The target is the biliverdin-producing heme oxygenase from Deinococcus.

Target sequence: MLGGILREVTLLQRLKDETSSEHAALEARLPLMHPDLTLQDYVGVLQAFYSVVQPLEARLDALVLPEALEWPERRRAALLEADLRGLDQAPVPPDPGSAQVWADLTGAEALGACYVLEGSTLGGQLITRQLGRLGLSAEDGGAYFAGHGVHTGARWKAFRAALEGSVPAEQEDAVLRGARRTFLAFHGALA

Starting nanobody, numbered sequentially along the chain: QGQLVESGGGLVQPGGSLRLSCADAGSTFSISVMGWYRQAPGKERELVARIFGDGSADYADFVKGRFTISRDNAKSTLYLQMNSLKPEDTAMYYCAKPAVFGAPGDNVYWGQGTRVTVSA

Predicted starting complex, target first:
Amino acid sequence: MLGGILREVTLLQRLKDETSSEHAALEARLPLMHPDLTLQDYVGVLQAFYSVVQPLEARLDALVLPEALEWPERRRAALLEADLRGLDQAPVPPDPGSAQVWADLTGAEALGACYVLEGSTLGGQLITRQLGRLGLSAEDGGAYFAGHGVHTGARWKAFRAALEGSVPAEQEDAVLRGARRTFLAFHGALA
Amino acid sequence: QGQLVESGGGLVQPGGSLRLSCADAGSTFSISVMGWYRQAPGKERELVARIFGDGSADYADFVKGRFTISRDNAKSTLYLQMNSLKPEDTAMYYCAKPAVFGAPGDNVYWGQGTRVTVSA
């Protein structure tokens, strides 16, 4: 009897459900929503994010990704660098092994990494309010976490549609692995 | 998953009041942004109110001063005082911690919810 067969779940539902532990662990390490957030804490977050995002985006640039994802339009490592320099901080160069972390990232896993990177645009209203208490704004020190500004929702909707339309069923597990690897990389960087 | 437990729902007549509670055993309660959300039958989940670590709060437009969000950091408890309840307020009510990686309503930590029914 097949009455116990669950309805097919979308890749997006699988991403949310099957990476939830890694996602929650990362959120627990982020000080961005704390009322006691200091500028030093925020600089630490920017450096940690830069240490992941810069080498990951370099790897993504080296891969052939579905055109519908519009990957070149979603790069944001430069915003982290600009935010750090605007706060009189030099971005810490990636460790010599940082590129090697991503060297074996496949095209399918890269789509999962893109999911996590694009998802990091979505908390922007709340984070920008917090950063205002430090005297920062989306235009001054807070560009990365402002996401795509007023376009963030539309760009996230377009990203999700493109991801769902670009991934055949046999590649879904690799996409999940890529997302999990990316959450874990951010988690490790925020130690 | 989150360790959030909602309570205080129930059946009430229009114009009545309820106070919802959300217990949070998490270590970041006193400094976290916390929110109340609701989902009416056949509707999408929507923000009702959220409170920041400094005590400031945002409310959805439909609240119109009828609800008050507050927190007791010593008890690790979030509250929603709901006055002047209307049948339109009938919904399952959830507390949540918003996520850095996720859209509004895609919170990482959800409670199980508490039902509020407002009927004539």
């Amino acid at each position: 009897m097949l009455g116990g067969i669950l309805r097919e779940v979308t890749l997006l539902q699988r991403l949310k459900d099957e990476t939830s532990s890694e996602h929650a662990a990362l959120e627990a390490r982020l000080p961005l929503m704390h009322p006691d957030l200091t500028l030093q804490d925020y600089v630490g977050v920017l450096q940690a994010f830069y240490s992941v995002v810069q080498p990951l985006e370099a790897r993504l640039d080296a891969l052939v990704l579905p055109e519908a994802l519009e990957w070149p339009e979603r790069r944001r490592a430069a915003l982290l660098e600009a935010d750090l320099r605007g706060l009189d901080q030099a971005p810490v160069p990636p460790d010599p092994g940082s590129a090697q972390v991503w060297a074996d990232l496949t095209g399918a896993e890269a789509l999962g990494a893109c999911y996590v990177l694009e998802g990091s645009t979505l908390g922007g209203q709340l984070i920008t309010r917090q950063l205002g208490r430090l005297g920062l704004s989306a235009e001054d020190g807070g560009a990365y976490f402002a996401g795509h500004g007023v376009h963030t929702g539309a760009r996230w909707k377009a990203f999700r549609a493109a991801l769902e339309g670009s991934v055949p069923a046999e590649q879904e597990d690799a996409v999940l692995r890529g997302a999990r690897r990316t959450f874990l990389a951010f988690h490790g960087a925020l130690a | 998953q989150g360790q959030l437990v909602e309570s205080g729902g129930g059946l009430v007549q229009p114009g009545g009041s309820l106070r919802l509670s959300c217990a949070d055993a998490g270590s970041t309660f006193s400094i976290s942004v916390m929110g109340w959300y609701r989902q009416a039958p056949g509707k999408e989940r929507e923000l009702v109110a959220r409170i920041f670590g400094d005590g400031s709060a945002d409310y959805a437009d439909f609240v119109k001063g009828r609800f008050t969000i507050s927190r007791d950091n010593a008890k690790s408890t979030l509250y929603l005082q709901m006055n002047s309840l209307k049948p339109e307020d009938t919904a399952m009510y959830y507390c949540a911690k918003p996520a850095v990686f996720g859209a509004p309503g895609d919170n990482v930590y959800w409670g199980q919810g508490t039902r509020v029914t407002v009927s004539a």

All structures and binding changes described here are computational predictions, not measurements.

The first round makes three replacements in the starting nanobody: V33L in CDR1, and V100Y and A103E in CDR3. The variant underperforms in silico. Neither it nor the starting design is placed reliably on the target, so contacts cannot explain the loss. The starting design remains the template, meaning the best design so far, from which each variant is made and against which it is judged.

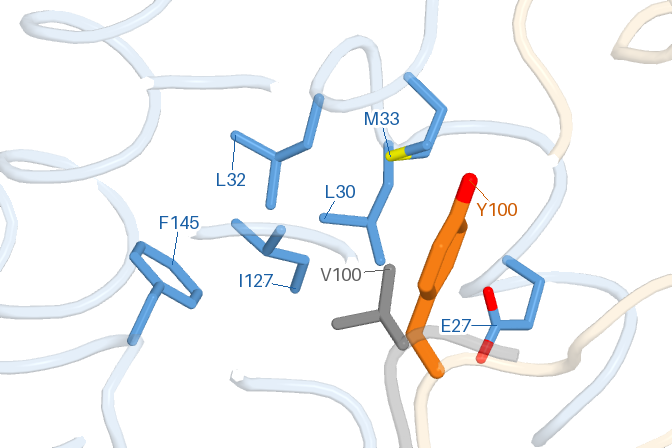
V100Y near target E27, L30, M33 and I127, with the old side chain gray, the new one orange and target residues blue. In every panel, a dashed line is a polar contact in that particular model; a bond that most other predictions lack is treated as absent in the text.

Round 2 combines S30M in CDR1, D58P in CDR2 and G102V in CDR3, and is predicted to destabilize the complex. Again there is no dependable pose to inspect. Adding a proline and removing a glycine both restrict the backbone, which may matter, but no single replacement can be blamed.

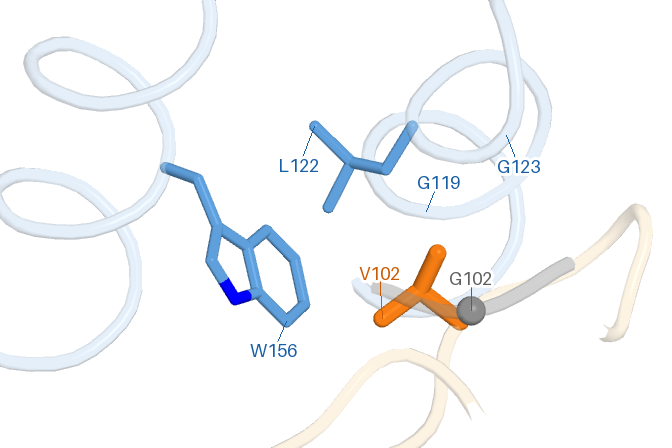
G102V beside target G119, L122, G123 and W156.

In round 3, D54E in CDR2 performs on a par with the template in silico and is not kept. Glutamate carries the same charge one carbon farther out. Here it only grazes target R129 and R133, apparently too lightly to form a useful charge pair.

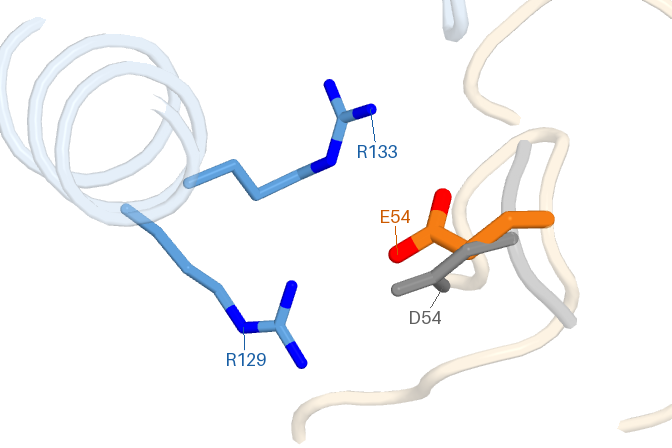
D54E with target R129 and R133.

Round 4 brings I31L in CDR1, F52E in CDR2 and F101W in CDR3, which together underperform in silico. With no trustworthy pose before or after, their effects cannot be separated.

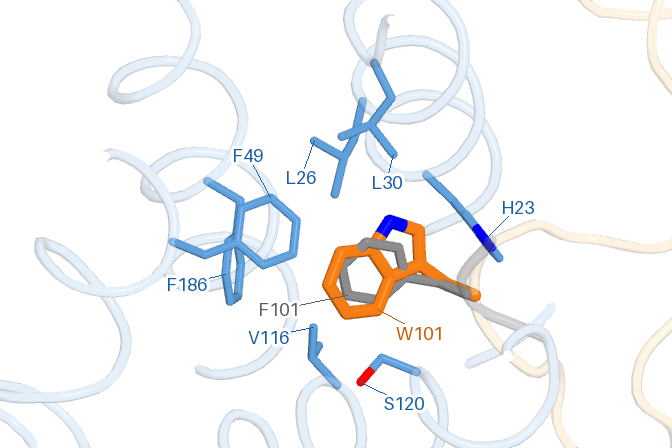
F101W among target H23, L26, L30, F49 and F186.

Round 5 tests F101W alone, and it is predicted to destabilize the complex. The larger ring is therefore unfavorable by itself and may account for some of the previous loss, although the pose is too uncertain to show why.

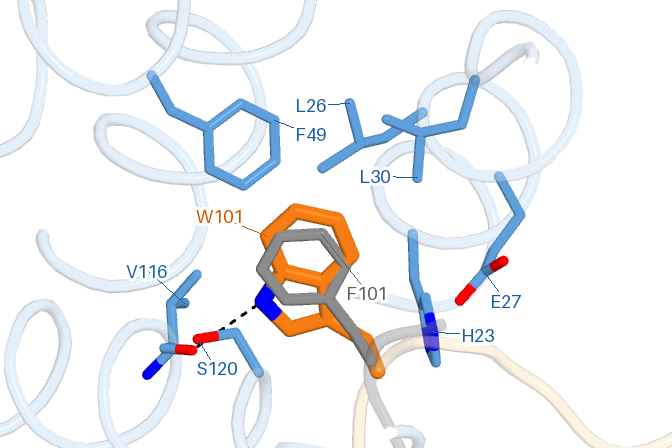
F101W with target L26, E27, F49, V116 and S120.

F101K, in round 6, underperforms in silico. Contacts again offer no explanation. Since both a bulkier aromatic and a flexible cation do worse than phenylalanine, this position may need a nonpolar group of limited size.

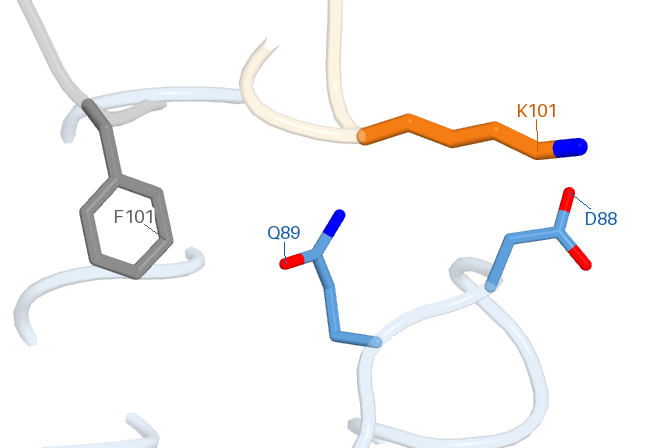
F101K near target D88 and Q89, with the old binder laid onto the new pose.

Round 7 introduces F52W in CDR2, which is predicted to stabilize the complex. The nanobody now adopts a defined pose, with W52 resting against target M33, L126 and R129. A broad indole ring can cover nonpolar side chains while lying alongside an arginine, which plausibly anchors CDR2 better than the smaller phenyl ring. F52W is carried forward in the new template.

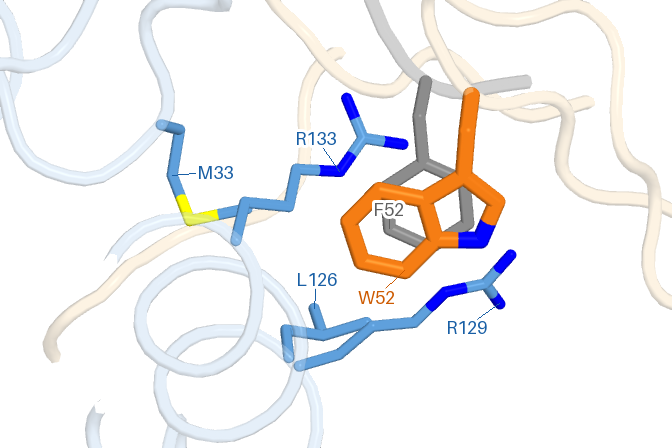
F52W against target M33, L126, R129 and R133.

In round 8, A103V in CDR3 leaves predicted stability essentially unchanged. Alanine only brushes target L122, whereas valine packs against L122 and W156, and binder S32 gains a hydrogen bond to target Q130. However, binder W52 loses its contact with target M33. The gains and the loss may cancel, and the template keeps A103.

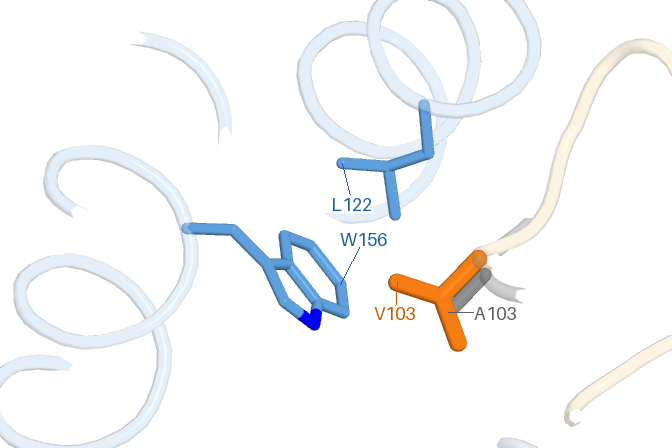
A103V next to target L122 and W156.

Round 9 joins I31Y in CDR1 with P98F and A99H in CDR3, and the variant outperforms the template in silico by a wide margin. I31 only skims target M33 and P35, while Y31 lies against target H34 and hydrogen-bonds to the backbone of target A28. F98 meets target L126, as the proline does. H99 presses against target H23 and E27, which alanine hardly reaches.

The pose also shifts. Binder T28, V33 and V100 gain packing against target A28, L126 and M33, respectively. In exchange, binder S56 loses its hydrogen bond to target R129, and binder V100 and F101 give up packing against target L30 and H23, respectively. The larger rings probably fill space left open before, but the credit belongs to the set. All three join W52 in the template.

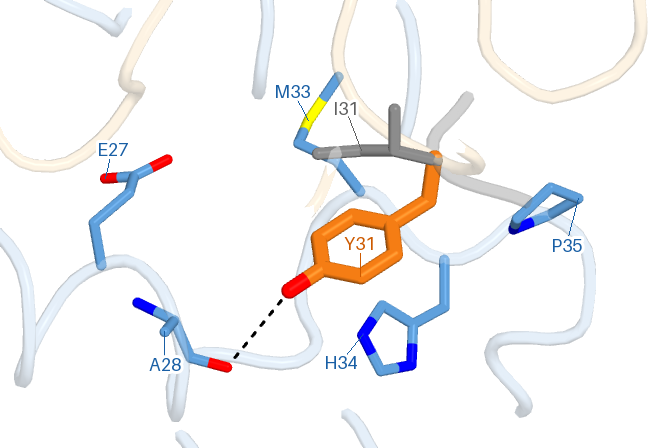
I31Y with target A28, M33, H34 and P35.

Round 10 makes the CDR3 replacement F101Y, which is predicted to destabilize the complex severely. F101 occupies a largely nonpolar pocket formed by target L26, L30, F49, V116, S120, F183 and F186. Tyrosine keeps the backbone hydrogen bonds to target H23 and E27 but loses the packing against V116 and F183. Nearby, binder A103, P104 and D106 lose contacts with target Y115, S20 and W156, respectively. The pocket seems to accommodate a hydroxyl poorly, consistent with the results for tryptophan and lysine.

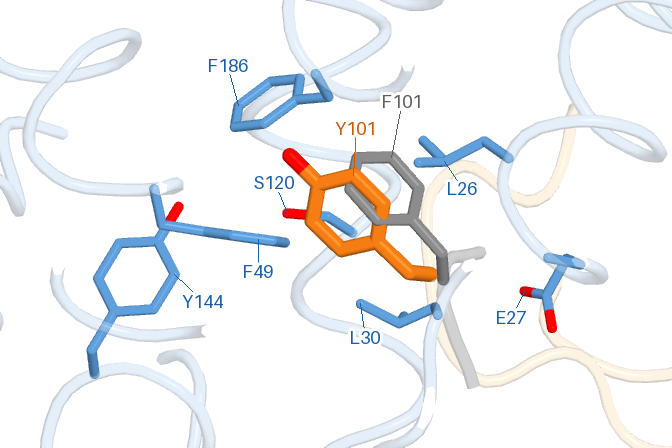
F101Y among target L26, L30, F49, Y144 and F186.

With T28S in CDR1 and G53E and D54F in CDR2, the round 11 variant underperforms badly in silico. In the template, binder T28 rests on target A28, while G53 and D54 lie just within reach of target P35. The variant has no reliable pose, so the damage cannot be traced to one replacement.

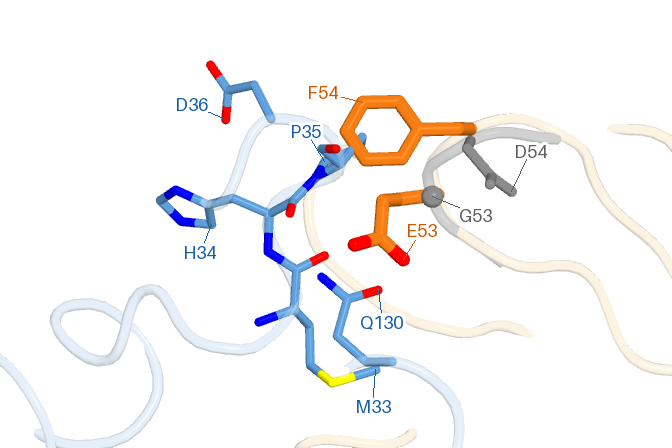
G53E and D54F near target H34, P35, D36 and Q130, with the variant laid onto the earlier design's pose.

Round 12 tries Y31H in CDR1, and the predicted stability holds about level. Histidine keeps the packing against target H34 but lacks the hydrogen bond to the backbone of target A28. This suggests that the bond adds little and that either ring will serve. Y31 stays.

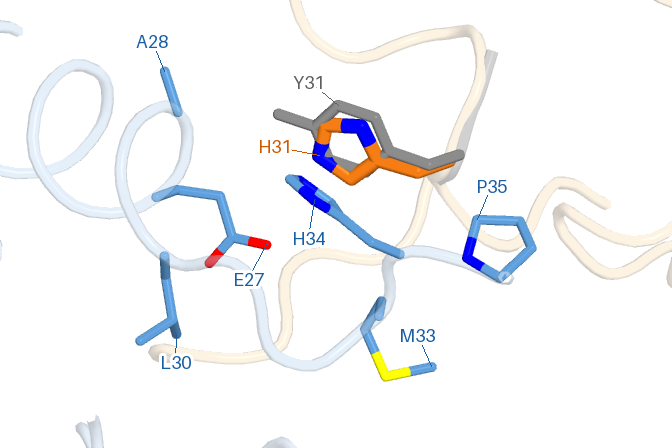
Y31H beside target A28, M33, H34 and P35.

Round 13 changes CDR3 with V100I, P104L and N107D, and is predicted to destabilize the complex greatly. I100 keeps its backbone bond to target E27 but trades target L126 for L30. P104 fits against target K16, S20, H23 and F183, whereas leucine meets L12, Y115 and R160 instead. D107 loses both the packing and the hydrogen bond that asparagine makes with target L122.

Binder D106 gains a salt bridge to target K16, but the backbone bond between binder G102 and target G119 disappears, along with some packing by binder W52 and H99. The loop appears to sit less well overall, though the individual contributions are unknown.

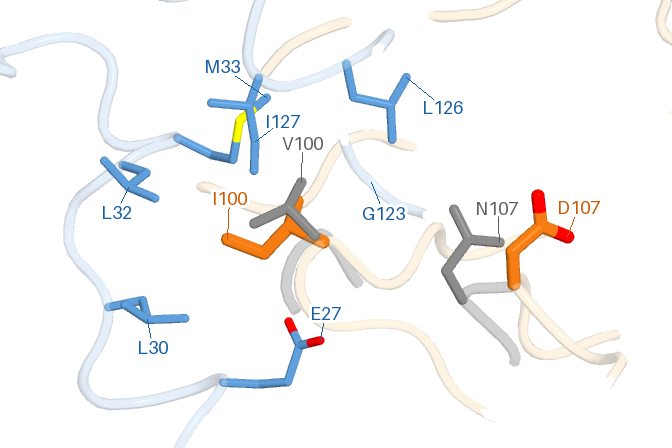
V100I and N107D with target E27, L30, M33, L126 and I127.

In round 14, G53Y in CDR2 roughly matches the template in silico. Glycine scarcely contacts target P35, while tyrosine packs against P35 and Q130 and hydrogen-bonds to Q130 and R133. Binder S56 also regains its bond to target R129, although binder H99 loses its packing against target E27. Added contacts need not improve a prediction, perhaps because polar groups must give up water to make them. G53 is retained.

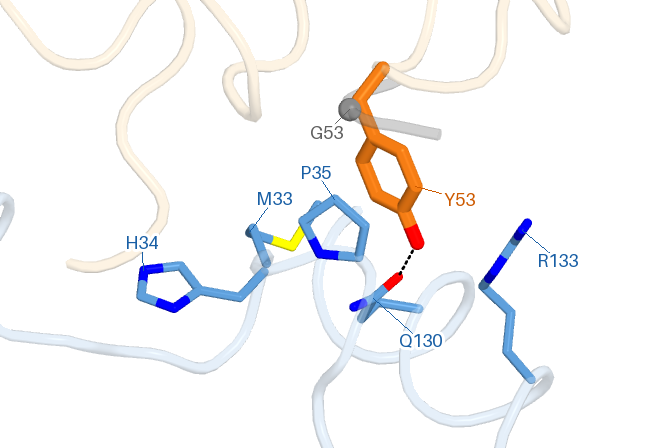
G53Y with target P35, Q130 and R133.

H99R in CDR3, the round 15 replacement, underperforms heavily in silico. Arginine still lies against target H23 and E27 and adds a hydrogen bond to H23, while binder D106 pairs with target K16. Yet binder G102 loses its backbone bond to target G119, and binder W52 and P104 lose packing against target M33 and S20, respectively. The longer side chain may be accommodated only by unsettling other parts of the interface.

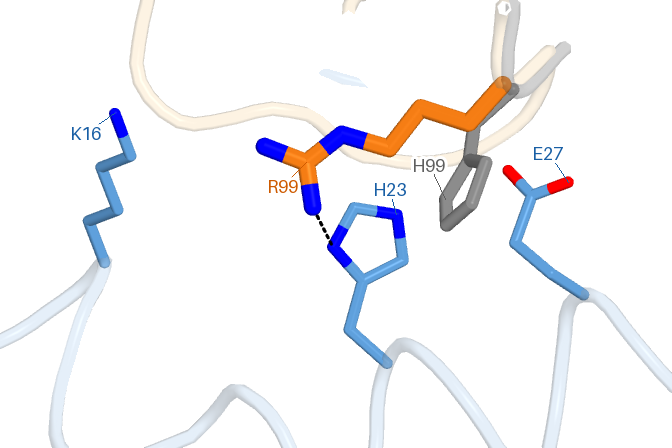
H99R near target K16, H23 and E27.

Round 16 combines G53F in CDR2 with F98R and Y109H in CDR3, and is predicted to destabilize the complex sharply. No dependable pose remains. In the template, F98 packs against target L126, while G53 and Y109 make only glancing contacts. Because position 53 tolerates tyrosine, placing a charge beside the target leucine is a reasonable suspect, but this round does not isolate it.

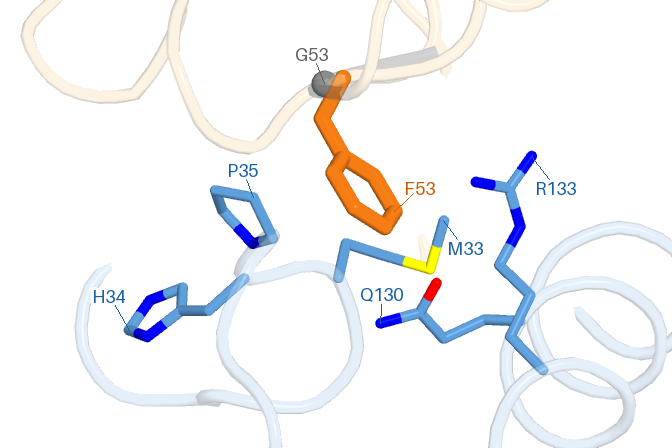
G53F beside target H34, P35, Q130 and R133.

In round 17, Y109R in CDR3 underperforms in silico. Tyrosine only brushes target H23, and arginine finds no lasting partner on the target, while binder S56 gains a hydrogen bond to target R129. These small changes do not explain the loss. The tyrosine might help support the shape of CDR3.

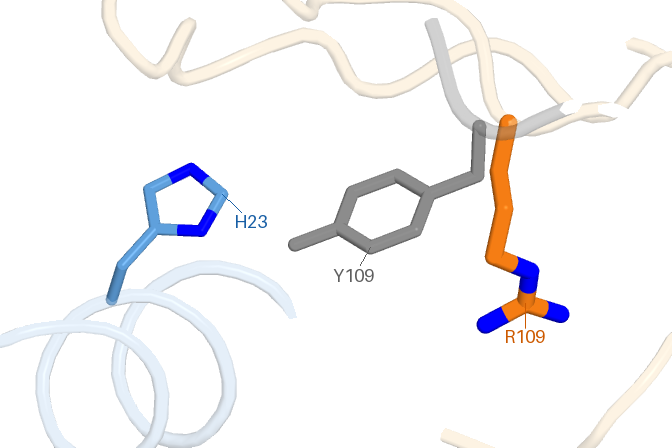
Y109R with target H23.

Round 18 makes D106I in CDR3, which is predicted to destabilize the complex strongly. Aspartate accepts a hydrogen bond from target W156. Isoleucine cannot, and instead packs against target K16, Y115 and W156. Binder H99, A103 and P104 pick up new contacts, but binder V33, A103 and P104 lose their packing against target L126, Y115 and K16, respectively. Extra nonpolar surface seems a poor substitute for a polar contact that may position the loop.

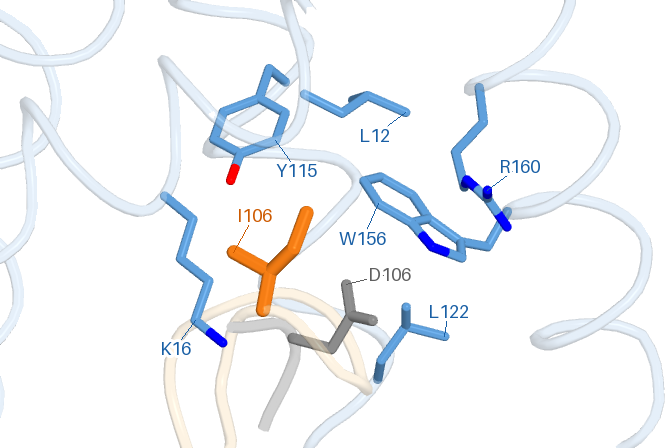
D106I among target K16, Y115, W156 and R160.

The best design overall is the round 9 template, which carries I31Y, F52W, P98F and A99H. It far outperforms the starting nanobody in silico, and its interface is predicted with moderate confidence.

Final sequence: QGQLVESGGGLVQPGGSLRLSCADAGSTFSYSVMGWYRQAPGKERELVARIWGDGSADYADFVKGRFTISRDNAKSTLYLQMNSLKPEDTAMYYCAKFHVFGAPGDNVYWGQGTRVTVSA

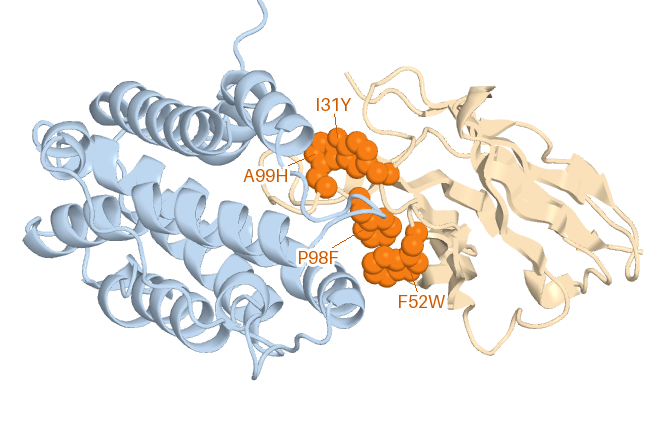
The whole final complex, with the target pale blue, the binder pale orange and the side chains that differ from the start as orange spheres.

The predictions favor a binder that seats CDR3 among the target's helices, with phenylalanine at position 101 in the nonpolar pocket around target L26, F49, V116 and F186. Tryptophan, tyrosine and lysine all fare worse there. The backbone of binder residues 100 to 103 hydrogen-bonds to target H23, E27 and G119, and the surrounding side chains appear to support that arrangement. Histidine is favored over arginine at 99, and a hydrogen-bonding aspartate over isoleucine at 106. V100, P104 and N107 are best kept, although the evidence for them comes only from combined replacements.

A second patch centers on target M33, L126 and R129. Here the predictions favor tryptophan at binder position 52, with binder V33 and F98 also covering the leucine and binder D58 forming a salt bridge to the arginine. Elsewhere there is more freedom: the binder does about equally well with tyrosine or histidine at 31, glycine or tyrosine at 53, and alanine or valine at 103. The changes to avoid are added bulk or polarity at 101, arginine at 99 or 109, and replacements that gain local contacts at the expense of the modelled fit of CDR3.